Reshaping a minibinder for a peptidase C39-like domain

The surface this binder covers runs across helices, strands and loops of a peptidase C39-like domain-containing protein from Chloroflexota. The strands offer nonpolar side chains, a helical stretch mixes greasy residues with positively charged ones, and the loops expose backbone atoms that can form hydrogen bonds. An 81-residue minibinder lies over this surface, using its second and third helices and its tail.

The target sequence: MEPGLGTQFSHIRKLERLKIAVTYRMCGALEELYTFLTAGWPCIASVQTQELPYWNGVNVYHAVVVVGMDATQVYLNDPELPAGPVPVSLRDFDLAWLAQDETYAVISN

The starting binder: RKSILEFLEELIERYRRARERMREKGEDEEDFYSFATKLFLLAIQYVIDNEEEEEDEEDARRVFVVFFFFMGPAFTRRIRR

Structure prediction before any mutation:
Amino acid sequence: MEPGLGTQFSHIRKLERLKIAVTYRMCGALEELYTFLTAGWPCIASVQTQELPYWNGVNVYHAVVVVGMDATQVYLNDPELPAGPVPVSLRDFDLAWLAQDETYAVISN
Amino acid sequence: RKSILEFLEELIERYRRARERMREKGEDEEDFYSFATKLFLLAIQYVIDNEEEEEDEEDARRVFVVFFFFMGPAFTRRIRR
Repeated sequence: MEPGLGTQFSHIRKLERLKIAVTYRMCGALEELYTFLTAGWPCIASVQTQELPYWNGVNVYHAVVVVGMDATQVYLNDPELPAGPVPVSLRDFDLAWLAQDETYAVISN
Repeated sequence: RKSILEFLEELIERYRRARERMREKGEDEEDFYSFATKLFLLAIQYVIDNEEEEEDEEDARRVFVVFFFFMGPAFTRRIRR
């Protein structure tokens, strides 16, 4: 069981050394994620898994990919699941994301 | 230990095979997109872990950009009311 980008989510910015465009932000808002999603860009979010119901109380630092959002749910692709996306309520996602300072990254080109 | 280029080329081939299976069998689009997302995260993690050792950074960037462009439309599900 390995967290996505591990304990140093900011290391995703090392992609910039290869001249790959990375948007890296803390204190984000759901509206920011929605804007990227409508433009066709998935968002990588740093989360604490304890707040995600399908993790059943296991609590690790983890990265998930936000691939969709509607008025009640966020849709996540989680590398620890065999299939997806998995829906999570906005509230549960907010709590998991807040626990990691609402940090996210978007890779664009 | 594989170079970034070798690793990414293998992921691209796995992506192509999965896409062809989806097209041939109609659609389990959710399973394909879930698989593509896992490949995307694996590619990112591998580059992060190995970028200091990569001798041909421009080739690695080109393959990563091709990989990302190839997979970009597969990643998002547009959900609007």

All structures and binding effects here are computed predictions, not experimental findings. Each step makes replacements in the binder and compares the result with the baseline, the best design so far.

Binder E30, in the second helix, rests against target G84. Which is predicted to bind more tightly, the E30A variant or the baseline? Neither; they look equivalent. Alanine makes a backbone-to-backbone hydrogen bond with target G84, suggesting that this contact has little need of the glutamate side chain.

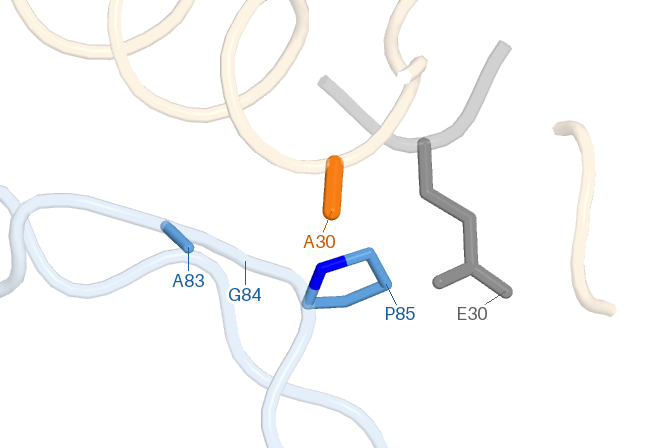
E30A beside target A83, G84 and P85, with the old side chain in gray, the new one in orange and target residues in blue. Only one of the repeated predictions is pictured each time, with dashes for its possible hydrogen bonds; the description keeps to bonds found in a majority of the models.

D31E+L41W changes an aspartate that grazes target A83 and a leucine lying on target V65 and P79. Does it make the modelled association less stable? No, stability is about the same. Tryptophan also reaches target L5, I44 and A63, but binder I44 loses target I12, so the gains and the loss may cancel.

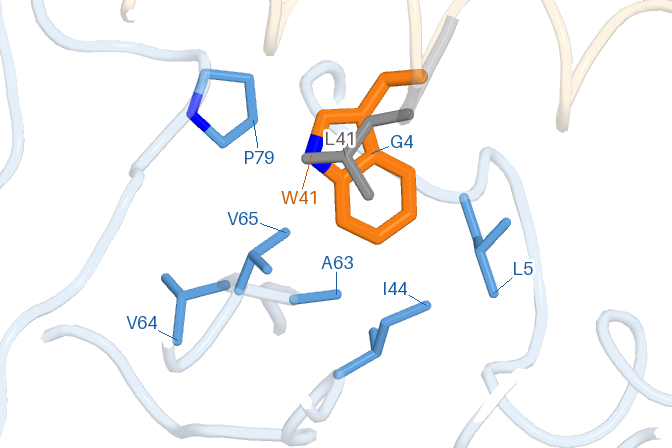
L41W among target L5, I44, A63, V65 and P79.

F64A+R80D removes a third-helix ring from target I20 and I107 and reverses a tail charge that brushes target Y34. Is predicted binding better? Not better; unchanged. Both new residues touch the target only lightly, while binder R78 gains a backbone hydrogen bond with target M69, which may help offset the lost packing.

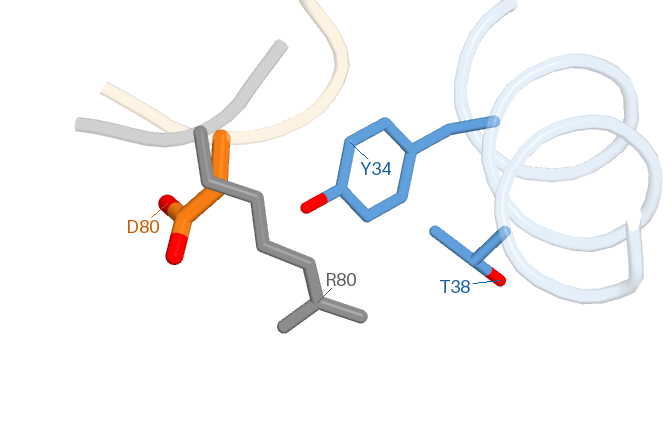
R80D near target Y34 and T38.

S34K+F75L+T76L replaces residues that sit against target A83, P42 and G40, respectively. Does it weaken computed binding? No, binding looks unaffected. The lysine hydrogen-bonds to the backbone of target D78 and L81. Binder L76 picks up target P42 as L75 lets it go, perhaps an even trade.

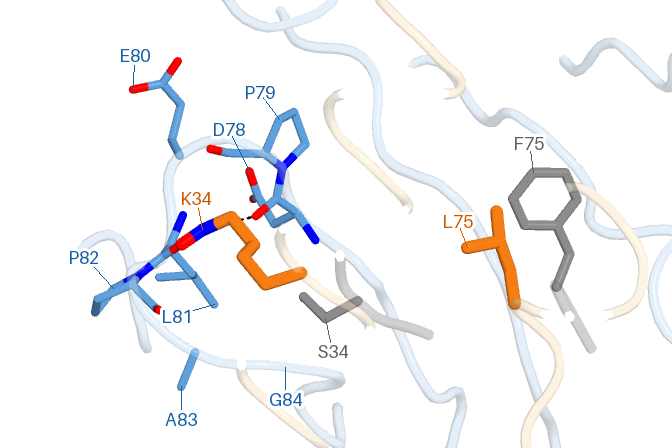
S34K and F75L, with the target stretch from D78 to G84.

D31V+Y33Q alters residues that only skim target A83 and N77. What does it do to the predicted interaction? It tightens it greatly, and this variant becomes the baseline. The new side chains remain in light contact around target P82 to P85, while binder E30 gains a backbone hydrogen bond with target G84 and binder V65 meets target N109. The helix may sit better against this loop, though such modest shifts hardly explain so large a gain.

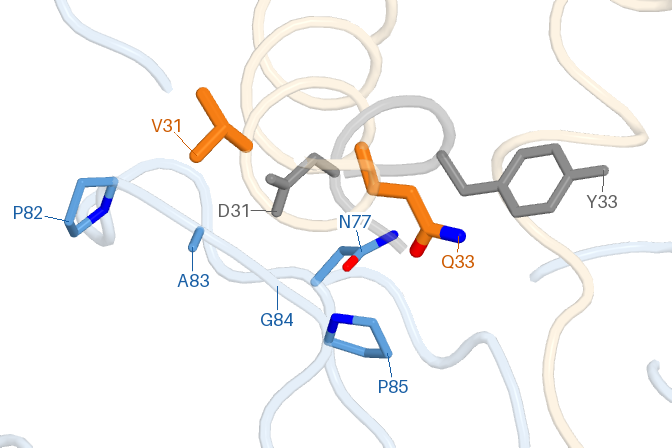
Y33Q and D31V near target N77 and P82 to P85.

L41Y+E57N+A74D changes a leucine on target G4, V65 and P79, a glutamate on target L18, and an alanine with no lasting contact. Which binds more tightly in the model, variant or baseline? The baseline does. Tyrosine adds hydrogen bonds to the backbone of target A63 and V64, but the asparagine nearly loses target L18. Burying a hydroxyl may cost more than it returns, although any of the replacements could be responsible.

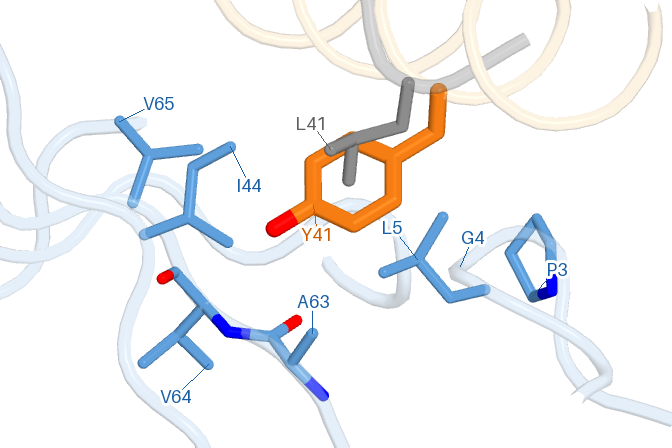
L41Y among target G4, L5, A63, V64 and V65.

Binder T37 lies against target V65 and hydrogen-bonds to target N77, while binder R61 leans on target K19. Does T37F+R61Y make the predicted association less stable? Yes, far less stable. The variant cannot be placed reliably on the target, so its contacts are unknown. Plausibly, a ring that cannot make threonine's hydrogen bond is also too large for its space, but R61Y may contribute.

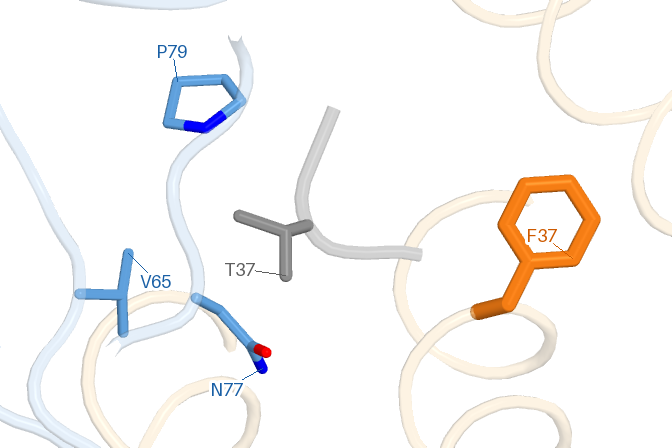
T37F, with the variant laid onto the earlier design's pose, near target V65, N77 and P79.

S34G+E51V+T76L replaces a serine hydrogen-bonded to the backbone of target L81, a glutamate salt-bridged to target R17, and a threonine grazing target G40 and V67. Is binding expected to be better? Better, yes, and the baseline takes all three. The serine's bond and the salt bridge go, but valine lies against target R17 and L18, leucine covers target P42, and binder A60 meets target L18. Nonpolar packing may be worth more here than polar bonds that compete with water.

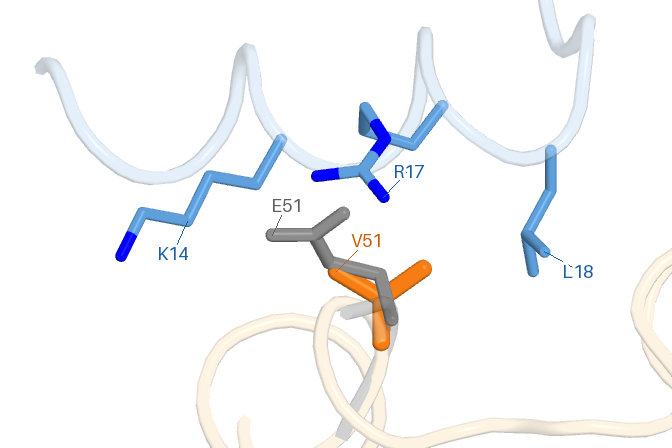
E51V beside target K14, R17 and L18.

E30A+L41M revisits the glutamate at target G84 and the leucine on target V65 and P79. Does it weaken predicted binding? No, binding looks unaffected. Alanine keeps the backbone hydrogen bond, and methionine swaps target V65 for target L5, apparently one greasy contact for a comparable one.

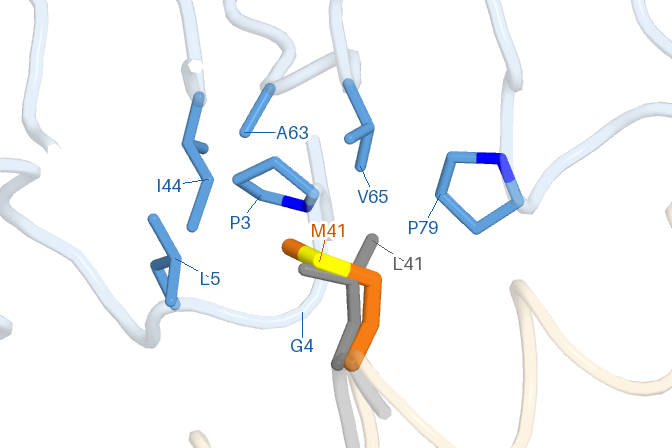
L41M among target L5, V65 and P79.

Binder I44 nestles against target L5, I12 and I107, and binder F75 against target P42. What does I44T+F75Y do to the modelled interaction? It loosens it severely. Threonine retains only target I12, and tyrosine finds no stable partner. A smaller, polar residue probably suits this hydrophobic patch poorly, though the two effects are not separated.

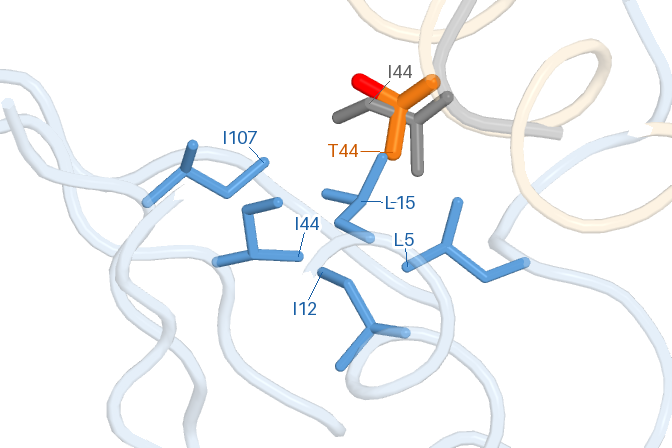
Binder I44T among target L5, I12, L15 and I107.

F68N puts a small amide in place of a ring that rests on target I107. Which is predicted to hold the target more tightly, variant or baseline? The baseline, by a wide margin. The asparagine makes no lasting contact, binder I44 loses target I12, and binder E57 and R61 lose target L18. In this design, the ring seems to help seat both helices.

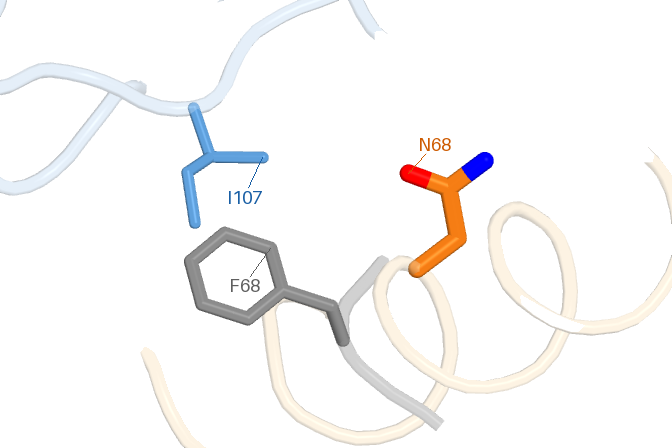
F68N beside target I107.

F69N+F75L replaces one ring spread over target W41, I107, S108 and N109 and another on target P42. Does it make the computed association less stable? No, it becomes more stable, and this is the new baseline. Both new side chains merely brush the target, while binder R77 gains target P85. The contacts do not readily explain the gain; shedding bulk may let the tail settle.

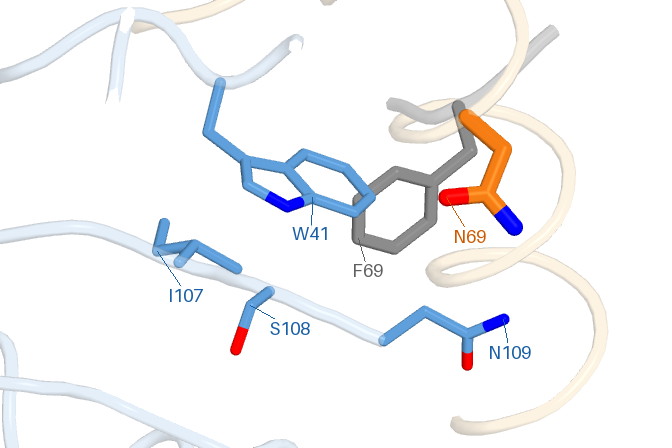
F69N near target W41, I107, S108 and N109.

Binder Q33 lies against target N77 and G84, and binder E52 forms salt bridges with target K14 and R17. Is predicted binding better after Q33N+E52R? No, it is worse. The shorter asparagine hardly reaches its partners, and the arginine holds on to nothing. Both lost reach and repulsion between positive charges are plausible causes.

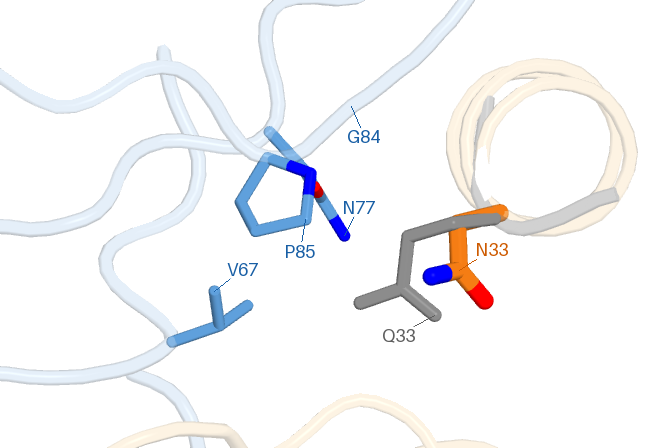
Q33N near target N77, G84 and P85.

Binder F40 touches target I44, binder F64 covers target L15, I20 and I107, and binder I79 sits against target Y34, L37 and T38. Does F40K+F64Y+I79L weaken modelled binding? Yes, greatly. Lysine makes no steady contact, tyrosine shifts to target K19 and I20, and leucine keeps only target L37. Each gives up packing, and a charge facing a nonpolar strand may be especially costly.

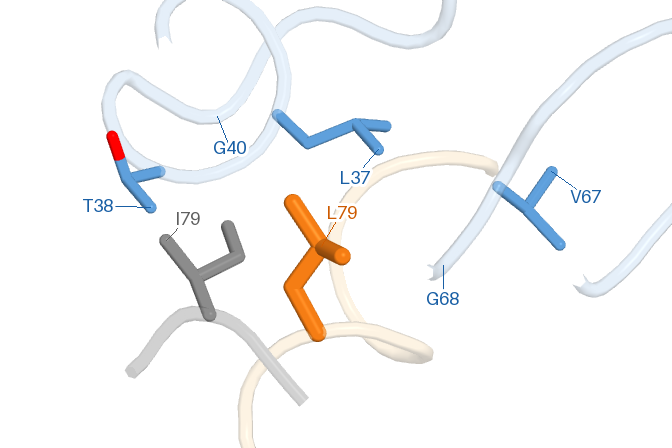
I79L, with the old binder laid onto the new pose, near target L37, T38 and V67.

F68N is now made in the baseline carrying N69 and L75, where the ring contacts target W41 and I107. What does it do to the predicted interaction? It tightens it, and the replacement is carried forward. This time asparagine stays against target I107 and hydrogen-bonds to its backbone. Only F69N+F75L distinguishes the two backgrounds, so those replacements probably give the amide room to reach the strand.

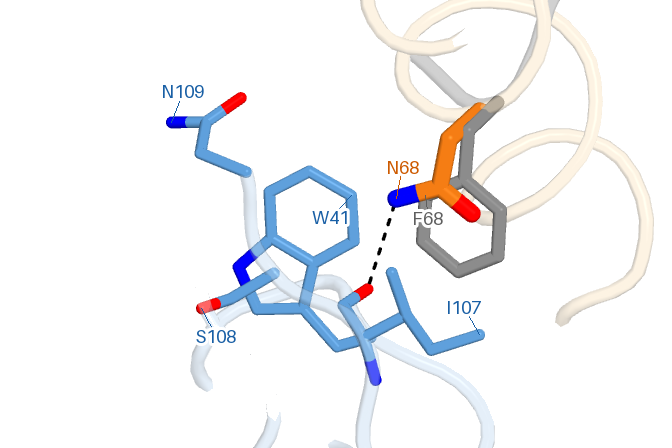
F68N near target W41, I107, S108 and N109.

Binder E30 and R80 make backbone hydrogen bonds with target G84 and M69, respectively. Does E30D+R80Y make the modelled association less stable? Yes, much less stable. Aspartate preserves its bond, but tyrosine gives up the one to target M69 and lies on target Y75. Binder Q33 also slips from target N77 and G84, so the damage could arise at either site.

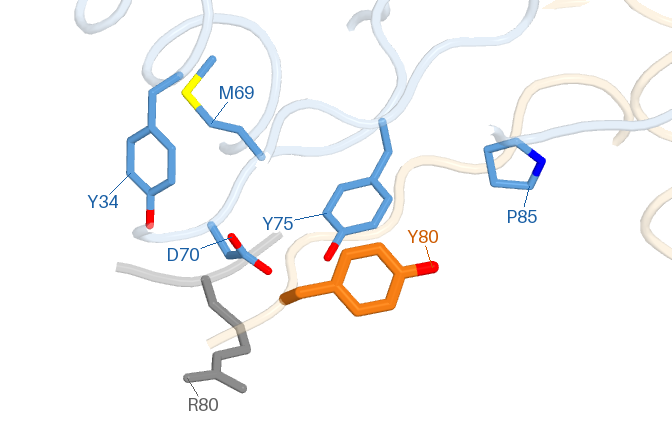
R80Y near target Y34, M69 and Y75.

L41M+I48V+R80F changes a leucine on target G4, L5, V65 and P79, an isoleucine on target T7, H11 and I12, and the arginine bonded to target M69. Is computed binding better? No, it is worse. Methionine keeps only target V65 and P79, valine only target H11, and phenylalanine loses the backbone bond. Since L41M was tolerated earlier, the other two are likelier causes.

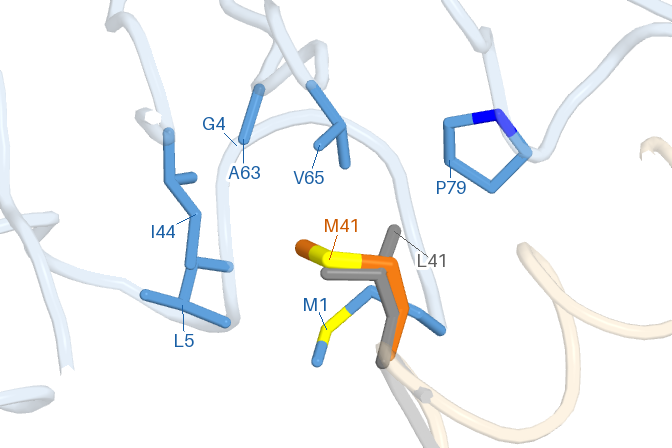
L41M among target G4, L5, V65 and P79.

E30A+I48V+I79A trims the glutamate at target G84, the isoleucine on target T7, H11 and I12, and the isoleucine on target Y34, L37 and T38. Does it weaken predicted binding? Yes, it does. Valine again reaches only target H11, binder A79 loses contact, and binder R78 drops its backbone bond to target M69. E30A was neutral before, which points to the shortened isoleucines.

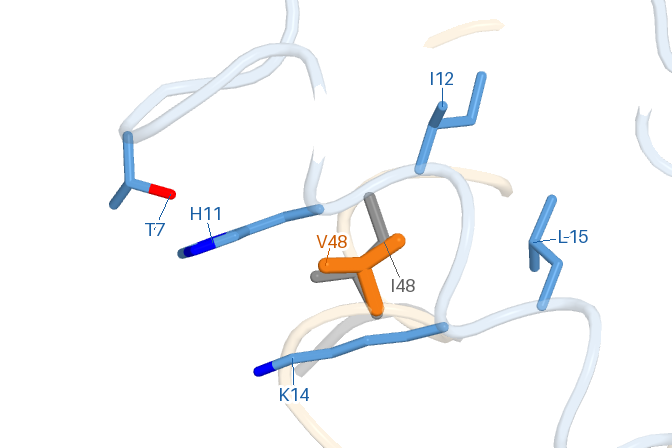
I48V beside target T7, H11 and I12.

The best design overall carries D31V+Y33Q+S34G+E51V+F68N+F69N+F75L+T76L. It is predicted to bind far better than the starting design, and its interface is modelled with confidence.

Its sequence: RKSILEFLEELIERYRRARERMREKGEDEEVFQGFATKLFLLAIQYVIDNVEEEEDEEDARRVFVVFNNFMGPALLRRIRR

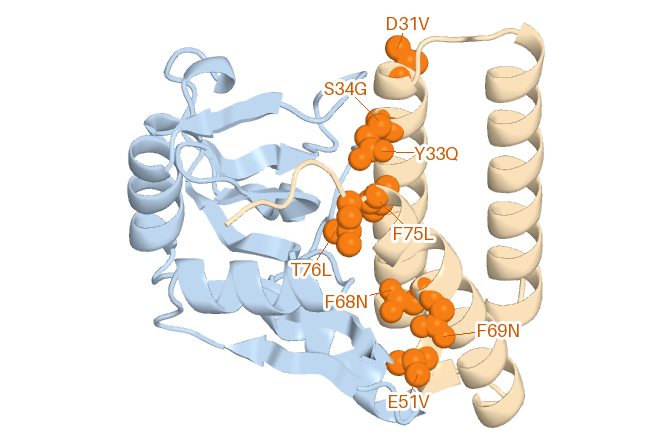
The whole final complex, with the target in pale blue, the binder in pale orange and side chains that differ from the start as orange spheres.

The predictions favor a hydrophobic face on the binder's second helix: F40, L41, I44 and I48, covering target L5, I12, I44, V65 and I107. Beside them, the small polar T37 of the binder hydrogen-bonds to target N77. Variants with a ring at binder position 37, a charge at 40, a polar residue at 44 or a shorter one at 48 all fare worse, though always alongside other replacements. No variant with a larger residue at 41 improves.

Toward the edges, the predictions favor binder V31 with Q33 against the target loop around G84, and the combination of binder G34, V51 and L76. Binder position 30 bonds through its backbone and accepts alanine, while a positive charge at 52, facing target K14 and R17, looks best avoided. In the tail, they favor keeping isoleucine at 79 and the backbone bonds to target V67 and M69, and avoiding an aromatic ring at 80. At binder position 68 they favor an asparagine that bonds to the backbone of target I107, but only with N69 and L75 in place; while those two are still phenylalanines, the predictions call for keeping the ring.